Q: The target is the addiction module toxin RelE from Alphaproteobacteria, and the starting design is a 63-residue minibinder.

Target sequence: MDEPTPLHSVCELKSFRRAAKDVGMTEDEITQLVSMLAQNPIAGDVIKGTGGCRKVRVQGRGKGKSGGYRTITFFSGPNLPLFLLTVFSKGECENLSQSECNCLAKLTTQIVEAYAEKIVKVSTRA

Starting design: MKFIIAIIKYVDDKIFQIENILEVEFLDDGFKLKVAEGGDLDNIEYHYFPKTNARIEEYKVVD

The two are predicted to dock like this:
């Protein structure tokens, strides 16, 4: 009997929320994406040169949309949440430029450093 | 303006302190935090935690 995979935490960055608004991604669509990524944080294809970002295809629910969205995620392992970095509509930009990849690599480094500062090692010596 | 500070405990016993929380939304399958990163009300992040992965261990409201 298979046990369900534990769900993973997901963090929606300001950059993701800004991009989602720009492409018209609804709150319902965001909720579905977050739920899917919580179940499978390694979903999608690794983007070389980005420090471990992945491109995840997301089906749209909007009227008249035949495609969906492409979101950029970052998942460094079980110690940090999956980060939603940005999103664009299908066909808007299929390939990232080298400059965009370099920006993502810097962002992922900043995320790891910033989140490491939030980790609290609570002693059980109480 | 009031913020919430919360201690989040993961099922593997790792503990995170998340500050500058503006809202806590409890869902059937977990909880979501609306956070002003760095205390910047123009820099809003949303943190989702499935209840199978983490829980709020403690919280307090700060001015």
């Amino acid at each position: 009997m298979d046990e369900p995979t534990p769900l993973h935490s997901v963090c929606e960055l300001k950059s993701f929320r800004r991009a989602a608004k720009d492409v018209g991604m609804t709150e319902d669509e965001i909720t579905q994406l977050v739920s899917m990524l919580a179940q499978n944080p390694i979903a999608g294809d690794v983007i070389k040169g980005t420090g471990g970002c992945r491109k995840v295809r997301v089906q749209g629910r909007g009227k008249g949309k035949s495609g969906g969205y492409r979101t950029i995620t970052f998942f460094s392992g079980p110690n940090l949440p999956l980060f939603l970095l940005t999103v664009f509509s299908k066909g808007e930009c299929e390939n990232l430029s080298q400059s965009e990849c370099n920006c993502l690599a810097k962002l992922t480094t900043q995320i790891v450093e910033a989140y490491a500062e939030k980790i609290v090692k609570v002693s059980t010596r109480a | 303006m009031k913020f919430i500070i919360a201690i989040i405990k993961y099922v593997d016993d790792k503990i995170f302190q998340i500050e500058n929380i503006l809202e806590v939304e409890f869902l059937d399958d977990g909880f979501k935090l609306k956070v002003a990163e760095g205390g910047d009300l123009d820099n809003i992040e949303y943190h989702y935690f499935p209840k199978t992965n983490a829980r709020i261990e403690e919280y307090k409201v700060v001015d």

How does the binder sit?

A: Its fifth strand pairs with a target strand, with backbone hydrogen bonds from binder Tyr46 and Tyr48 to target Glu12 and Val10. On its second strand, Ile15 and Phe16 rest against target Val122 and Ile119, while Glu37, in a binder loop, forms a salt bridge with target Lys118. All structures and effects on binding here come from computation, not experiment.

Q: Call the best design at each point the parent. Does Tyr48Lys undermine what the parent already does well?

A: Yes, predicted binding weakens, so Tyr48 stays. In the fifth strand, its ring lies against target Val10, Val34 and Ala38. Lysine offers a charged tip to that nonpolar patch, probably a poor match, although the variant cannot be placed reliably enough to show its contacts.

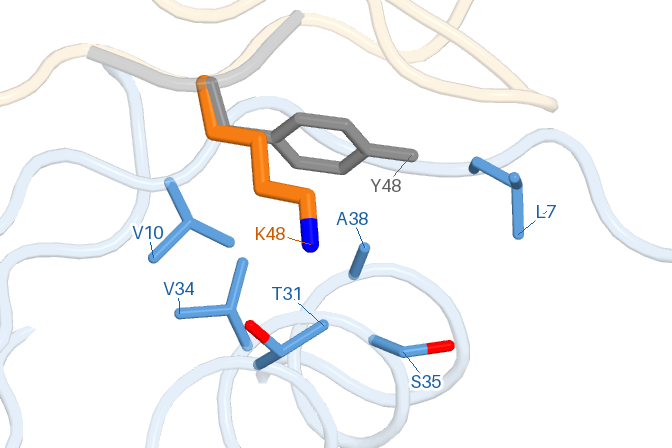
Tyr48Lys overlaid on the parent's pose, with the old side chain gray, the new one orange, and target residues including Val10, Val34 and Ala38 blue. Each close-up shows one of several predicted models, with close polar atoms joined by dashes; a bond that most other predictions lack is treated as absent in the text.

Q: Does binding survive Asp13Gly/Lys14Val intact?

A: Yes, it is predicted to improve, and this design becomes the parent. In the second strand, Asp13 has no lasting contact, and Lys14 hydrogen-bonds to target Asn79. Afterward, Gly13 grazes target Val122, and Val14 brushes target Asn79 and Ile119. Binder Ile15 and Pro50 also gain packing against target Val120 and Ser9, respectively. The strand may settle better, but neither mutation can be credited alone.

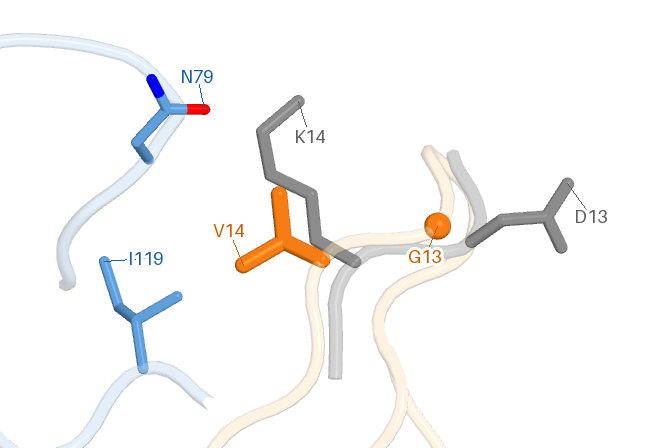
Asp13Gly/Lys14Val with target Asn79 and Ile119.

Q: Is Phe3Tyr a gain-of-affinity mutation?

A: No, predicted affinity is essentially unchanged, and Phe3 stays. Neither ring at this first-strand position steadily touches the target, so the added hydroxyl has no evident partner there.

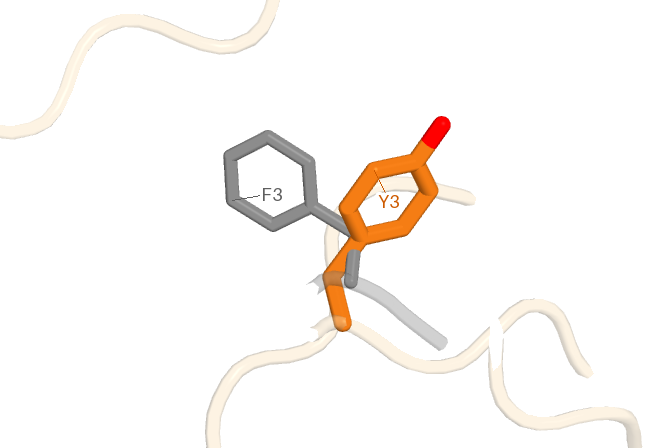
Phe3Tyr, with no target residue near enough to draw.

Q: How does binding shift, if at all, with Asp12Leu?

A: It shifts sharply downward in the prediction, so the mutation is dropped. Asp12 sits in a loop, just grazing target Asn79, and the leucine design has no dependable pose. Such a light contact hardly explains the loss, but the loop may tolerate a bulky nonpolar side chain poorly.

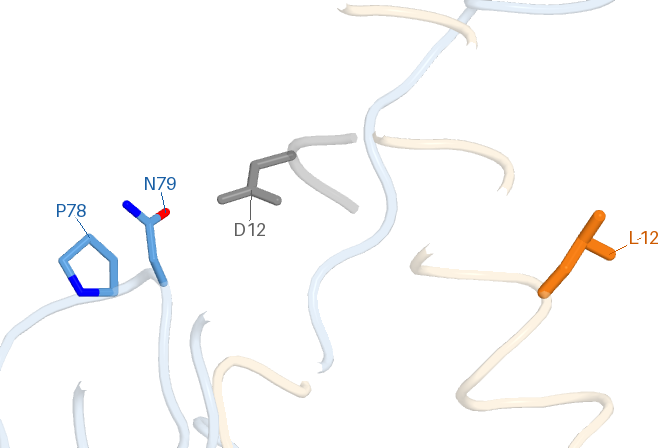
Asp12Leu overlaid on the parent's pose, with target Pro78 and Asn79.

Q: Does Gln17Tyr undermine the parent's hold on the target?

A: No, it is predicted to keep pace, and the parent retains Gln17. Either residue at this second-strand position makes a backbone hydrogen bond with target Lys118, which needs no particular side chain. A bond gained between binder Asn53 and the backbone of target Leu7 brings no clear benefit.

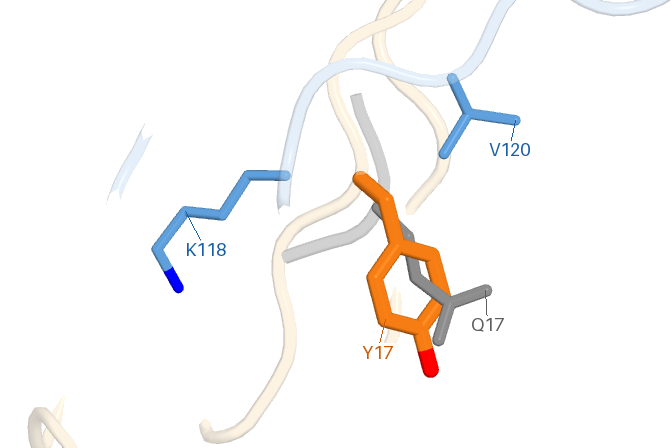
Gln17Tyr with target Lys118 and Val120.

Q: Does binding come through Asn53Asp intact?

A: No, computed binding weakens, so Asn53 remains. This loop asparagine lightly touches target Leu7, His8 and Ser9, whereas aspartate presses against His8 and hydrogen-bonds to both the backbone and side chain of Ser9. The closer contacts do not explain the decline. Partly shielding a negative charge from water may cost more than they return.

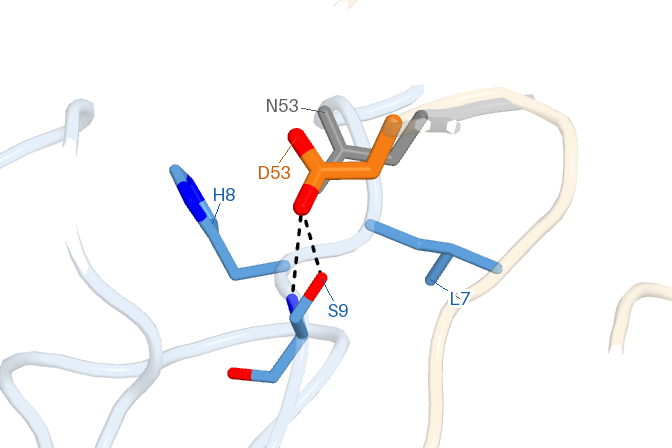
Asn53Asp with target Leu7, His8 and Ser9.

Q: Does Phe16Trp raise affinity?

A: No, modelled affinity is about the same, and the parent stands. From the second strand, Phe16 nestles among target Leu80, Tyr115, Lys118 and Ile119. Tryptophan keeps all of these except Leu80, so its larger ring seems to fit without adding anything useful.

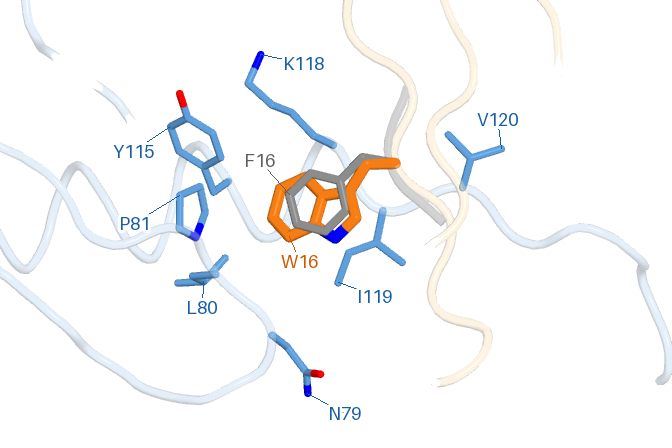
Phe16Trp with target Leu80, Tyr115, Lys118 and Ile119.

Q: Which way, if either, does binding move with His47Ile?

A: It moves upward in the prediction, and Ile47 joins the parent. Histidine in this fifth-strand position contacts target Cys11 and Tyr115, while isoleucine keeps only Cys11. Its nonpolar, beta-branched side chain may suit both the cysteine and the strand's shape better, outweighing the lost contact.

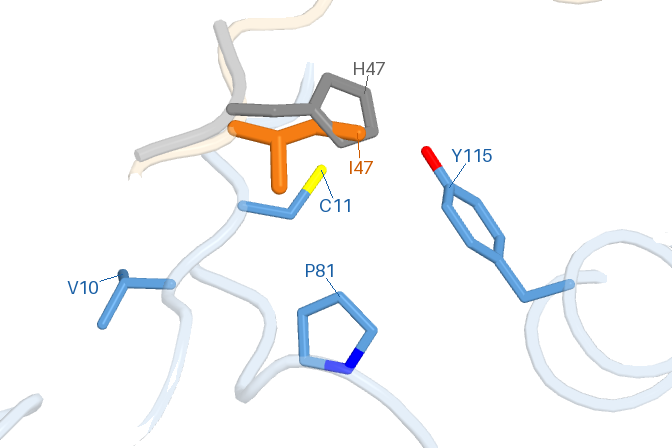
His47Ile with target Cys11 and Tyr115.

Q: Does Ile15His undercut what the parent does well?

A: No, predicted binding keeps pace, and Ile15 is retained. Side-chain packing moves from target Val120 to Val122, but the backbone hydrogen bond with Val120 persists. That bond may be what matters at this second-strand position.

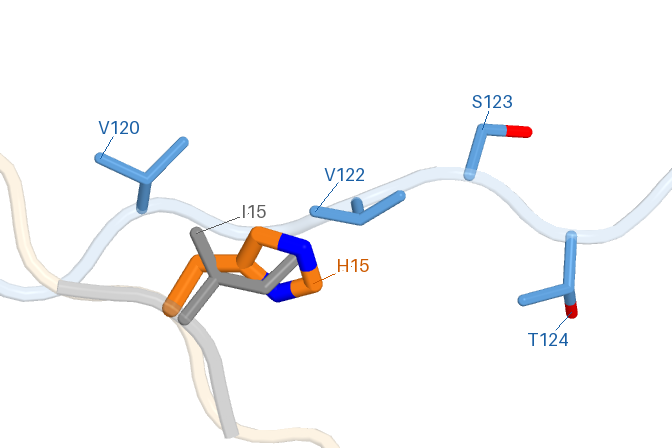
Ile15His with target Val120 and Val122.

Q: Does binding survive Gln17Glu?

A: Yes, it is predicted to stay intact at about the same level, so the parent is unchanged. The backbone bond to target Lys118 holds, and binder Phe16 picks up target Pro81. Glutamate forms no salt bridge with that lysine, again suggesting that position 17 works through its backbone.

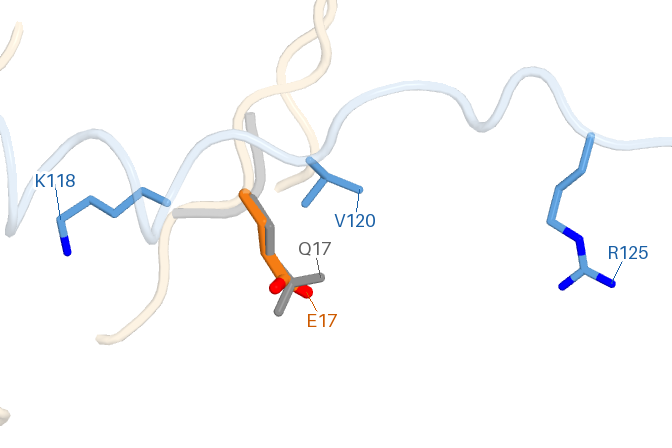
Gln17Glu with target Lys118, Val120 and Arg125.

Q: Is Ile15Tyr a mutation that gains affinity?

A: No, computed affinity hardly changes, and Ile15 stays. Tyrosine reproduces isoleucine's backbone bond and packing with target Val120, while binder Tyr48 loses touch with target Ala38. As with histidine, the strand pairing seems to accommodate a ring.

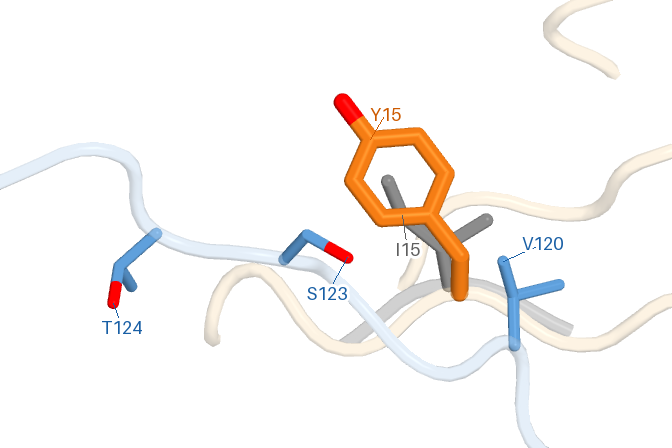
Ile15Tyr with target Val120, Ser123 and Thr124.

Q: How does binding respond, if at all, to Glu45Ile?

A: It is predicted to fall, so Glu45 is kept. This fifth-strand glutamate lies against target Cys11 and Leu13 and hydrogen-bonds to target Tyr115, whereas isoleucine retains only Leu13. Binder Tyr10 also loses its bond to target Ser9, though binder Thr52 and Asn53 gain contacts along target Leu7 to Ser9. The site may prefer a flexible side chain with a polar end.

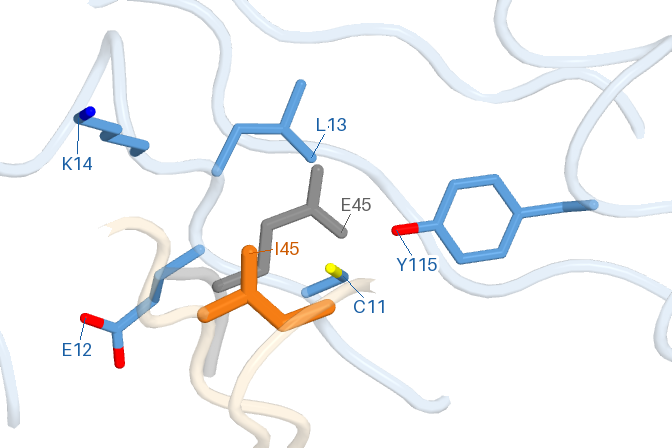
Glu45Ile with target Cys11, Leu13 and Tyr115.

Q: Does Thr52Leu undermine the parent?

A: No, it keeps level in the prediction, and Thr52 remains. This loop threonine skims target Thr5, Pro6 and Leu7, and leucine skims only Pro6. The extra nonpolar bulk apparently finds little to cover.

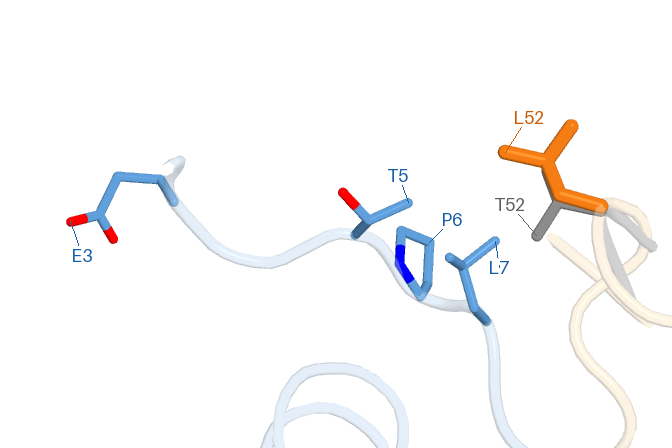
Thr52Leu with target Thr5, Pro6 and Leu7.

Q: Does binding stay intact with Pro50Ile/Thr52Leu?

A: No, modelled binding weakens, and neither mutation is kept. Pro50, in the fifth strand, rests on target Leu7 and His8. Ile50 meets target Ala38 instead, position 52 loses its light contacts, and the binder shifts. Binder Asp40, Leu41 and Asn43 gain contacts, but Glu37 loses its salt bridge, and Phe16 and Glu45 part from target Leu80 and Leu13. Since Thr52Leu alone is neutral, replacing the rigid proline is the likelier cause.

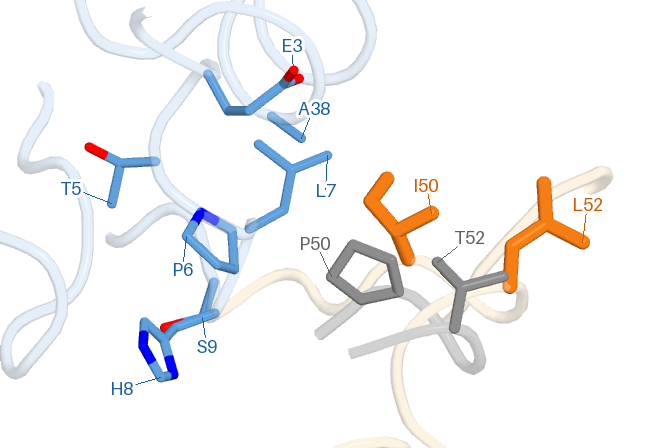
Pro50Ile/Thr52Leu with target Pro6, Leu7, His8 and Ala38.

Q: Is Asp12Thr a gain-of-affinity mutation?

A: Yes, predicted affinity improves, and Thr12 is carried forward. Asp12 has no stable contact in the parent, whereas threonine sits against target Pro78 and hydrogen-bonds to Asn79. Binder Tyr10 also gains packing with target Leu80, and binder Val14 with target Asn79 and Ile119. Unlike leucine, threonine is small and offers a hydroxyl alongside a methyl group, which plausibly suits this partly polar target loop.

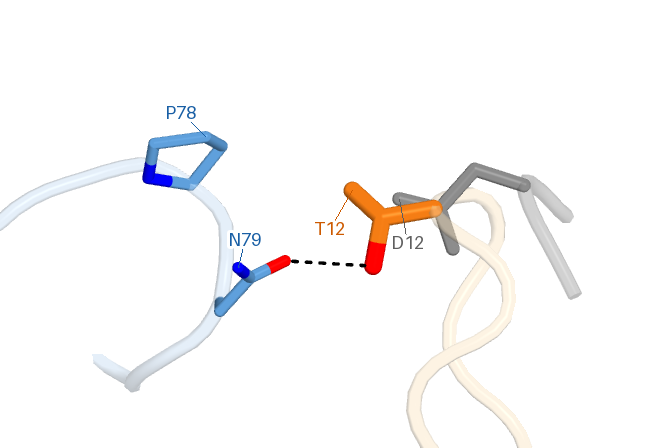
Asp12Thr with target Pro78 and Asn79.

Q: What shift in binding, if any, comes with Glu45Phe?

A: A large downward one is predicted, so Glu45 stays. Both side chains contact target Cys11 and Leu13, but with phenylalanine, binder Tyr10 and Thr12 lose their packing against target Leu80 and Pro78. The ring may disturb how the binder seats. Together with the isoleucine design, this suggests that hydrophobic replacements suit position 45 poorly despite its nonpolar neighbours.

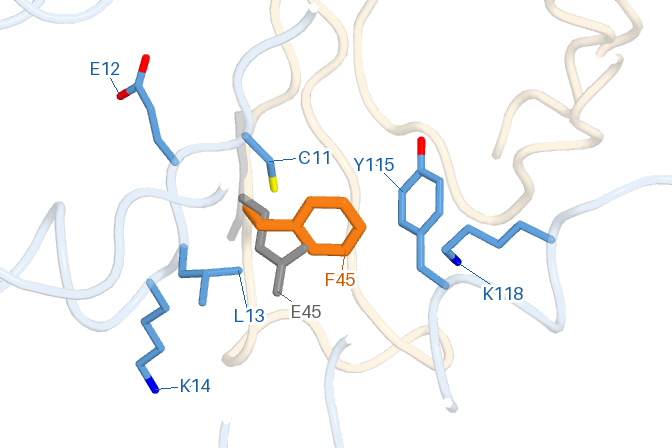
Glu45Phe with target Cys11, Leu13 and Tyr115.

Q: Does Phe16Tyr undermine what the parent already does well?

A: No, it is predicted to build on it, and Tyr16 enters the parent. The ring keeps target Lys118 and Ile119, trades Leu80 for Asn79 and Tyr115, and gains a hydrogen bond to the backbone of Asn79. The hydroxyl, which phenylalanine and tryptophan both lack, probably anchors the ring to that target loop.

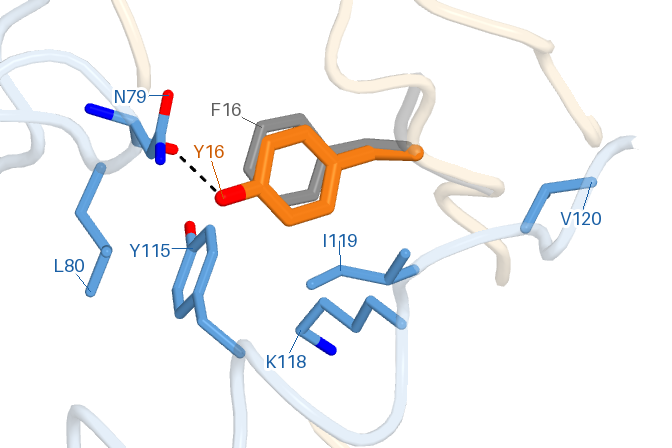
Phe16Tyr with target Asn79, Tyr115, Lys118 and Ile119.

Q: Does binding survive Tyr10Ile intact?

A: Yes, and computed binding improves, so Ile10 is kept. Tyr10, in the first strand, hydrogen-bonds to target Ser9 and leans on target Asn79 and Leu80, while isoleucine only brushes target Pro78 and Asn79. The contacts do not explain the gain, though isoleucine's preference for strands might help.

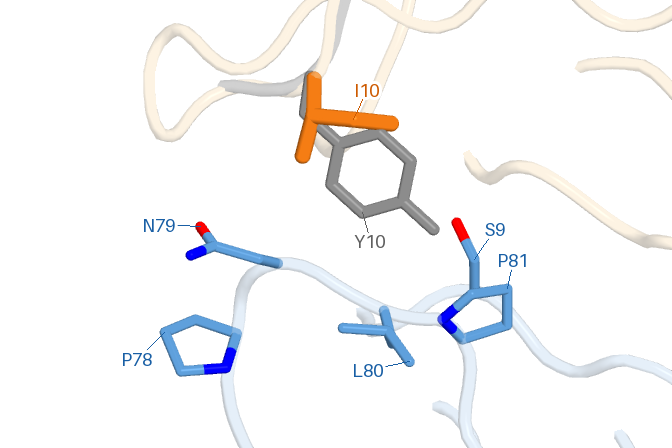
Tyr10Ile with target Ser9, Pro78, Asn79 and Leu80.

Q: Which design comes out best overall?

A: The one carrying Tyr10Ile/Asp12Thr/Asp13Gly/Lys14Val/Phe16Tyr/His47Ile. Its predicted binding is far better than the starting design's, and its interface is modelled with confidence.

Final design: MKFIIAIIKIVTGVIYQIENILEVEFLDDGFKLKVAEGGDLDNIEYIYFPKTNARIEEYKVVD

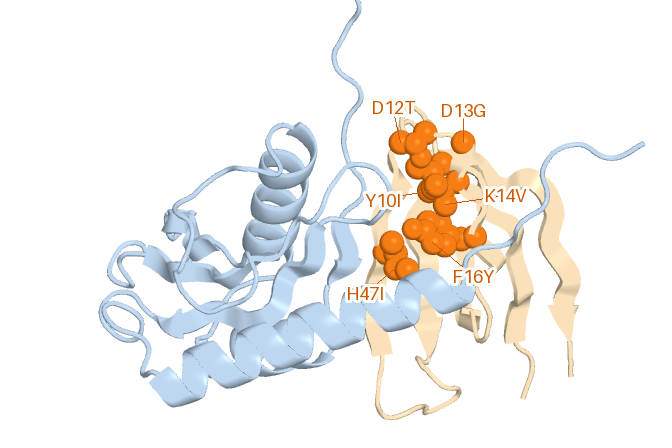
The whole final complex, with the target pale blue, the binder pale orange, and side chains that differ from the start as orange spheres.

Q: What does this target want from a binder?

A: The predictions favor backbone pairing in two places: binder Tyr46 and Tyr48 with target Glu12 and Val10, and binder Ile15 and Gln17 with target Val120 and Lys118. Along the fifth strand, they favor tyrosine at 48 against target Val34, isoleucine at 47 against target Cys11, glutamate at 45, and probably proline at 50.

Around target Asn79, they favor side chains that both pack and hydrogen-bond: a small threonine at 12 and an aromatic tyrosine at 16. Binder Gly13 and Val14 are favored as a pair, and isoleucine is preferred to tyrosine at 10. Positions 3, 15, 17 and 52 tolerate the single mutations tried without clear gain.

The predictions disfavor lysine at 48, leucine at 12, and isoleucine or especially phenylalanine at 45. They also disfavor aspartate at 53, where the final design's neutral asparagine reaches target His8 and Ser9 in the same way without bringing a charge into the interface.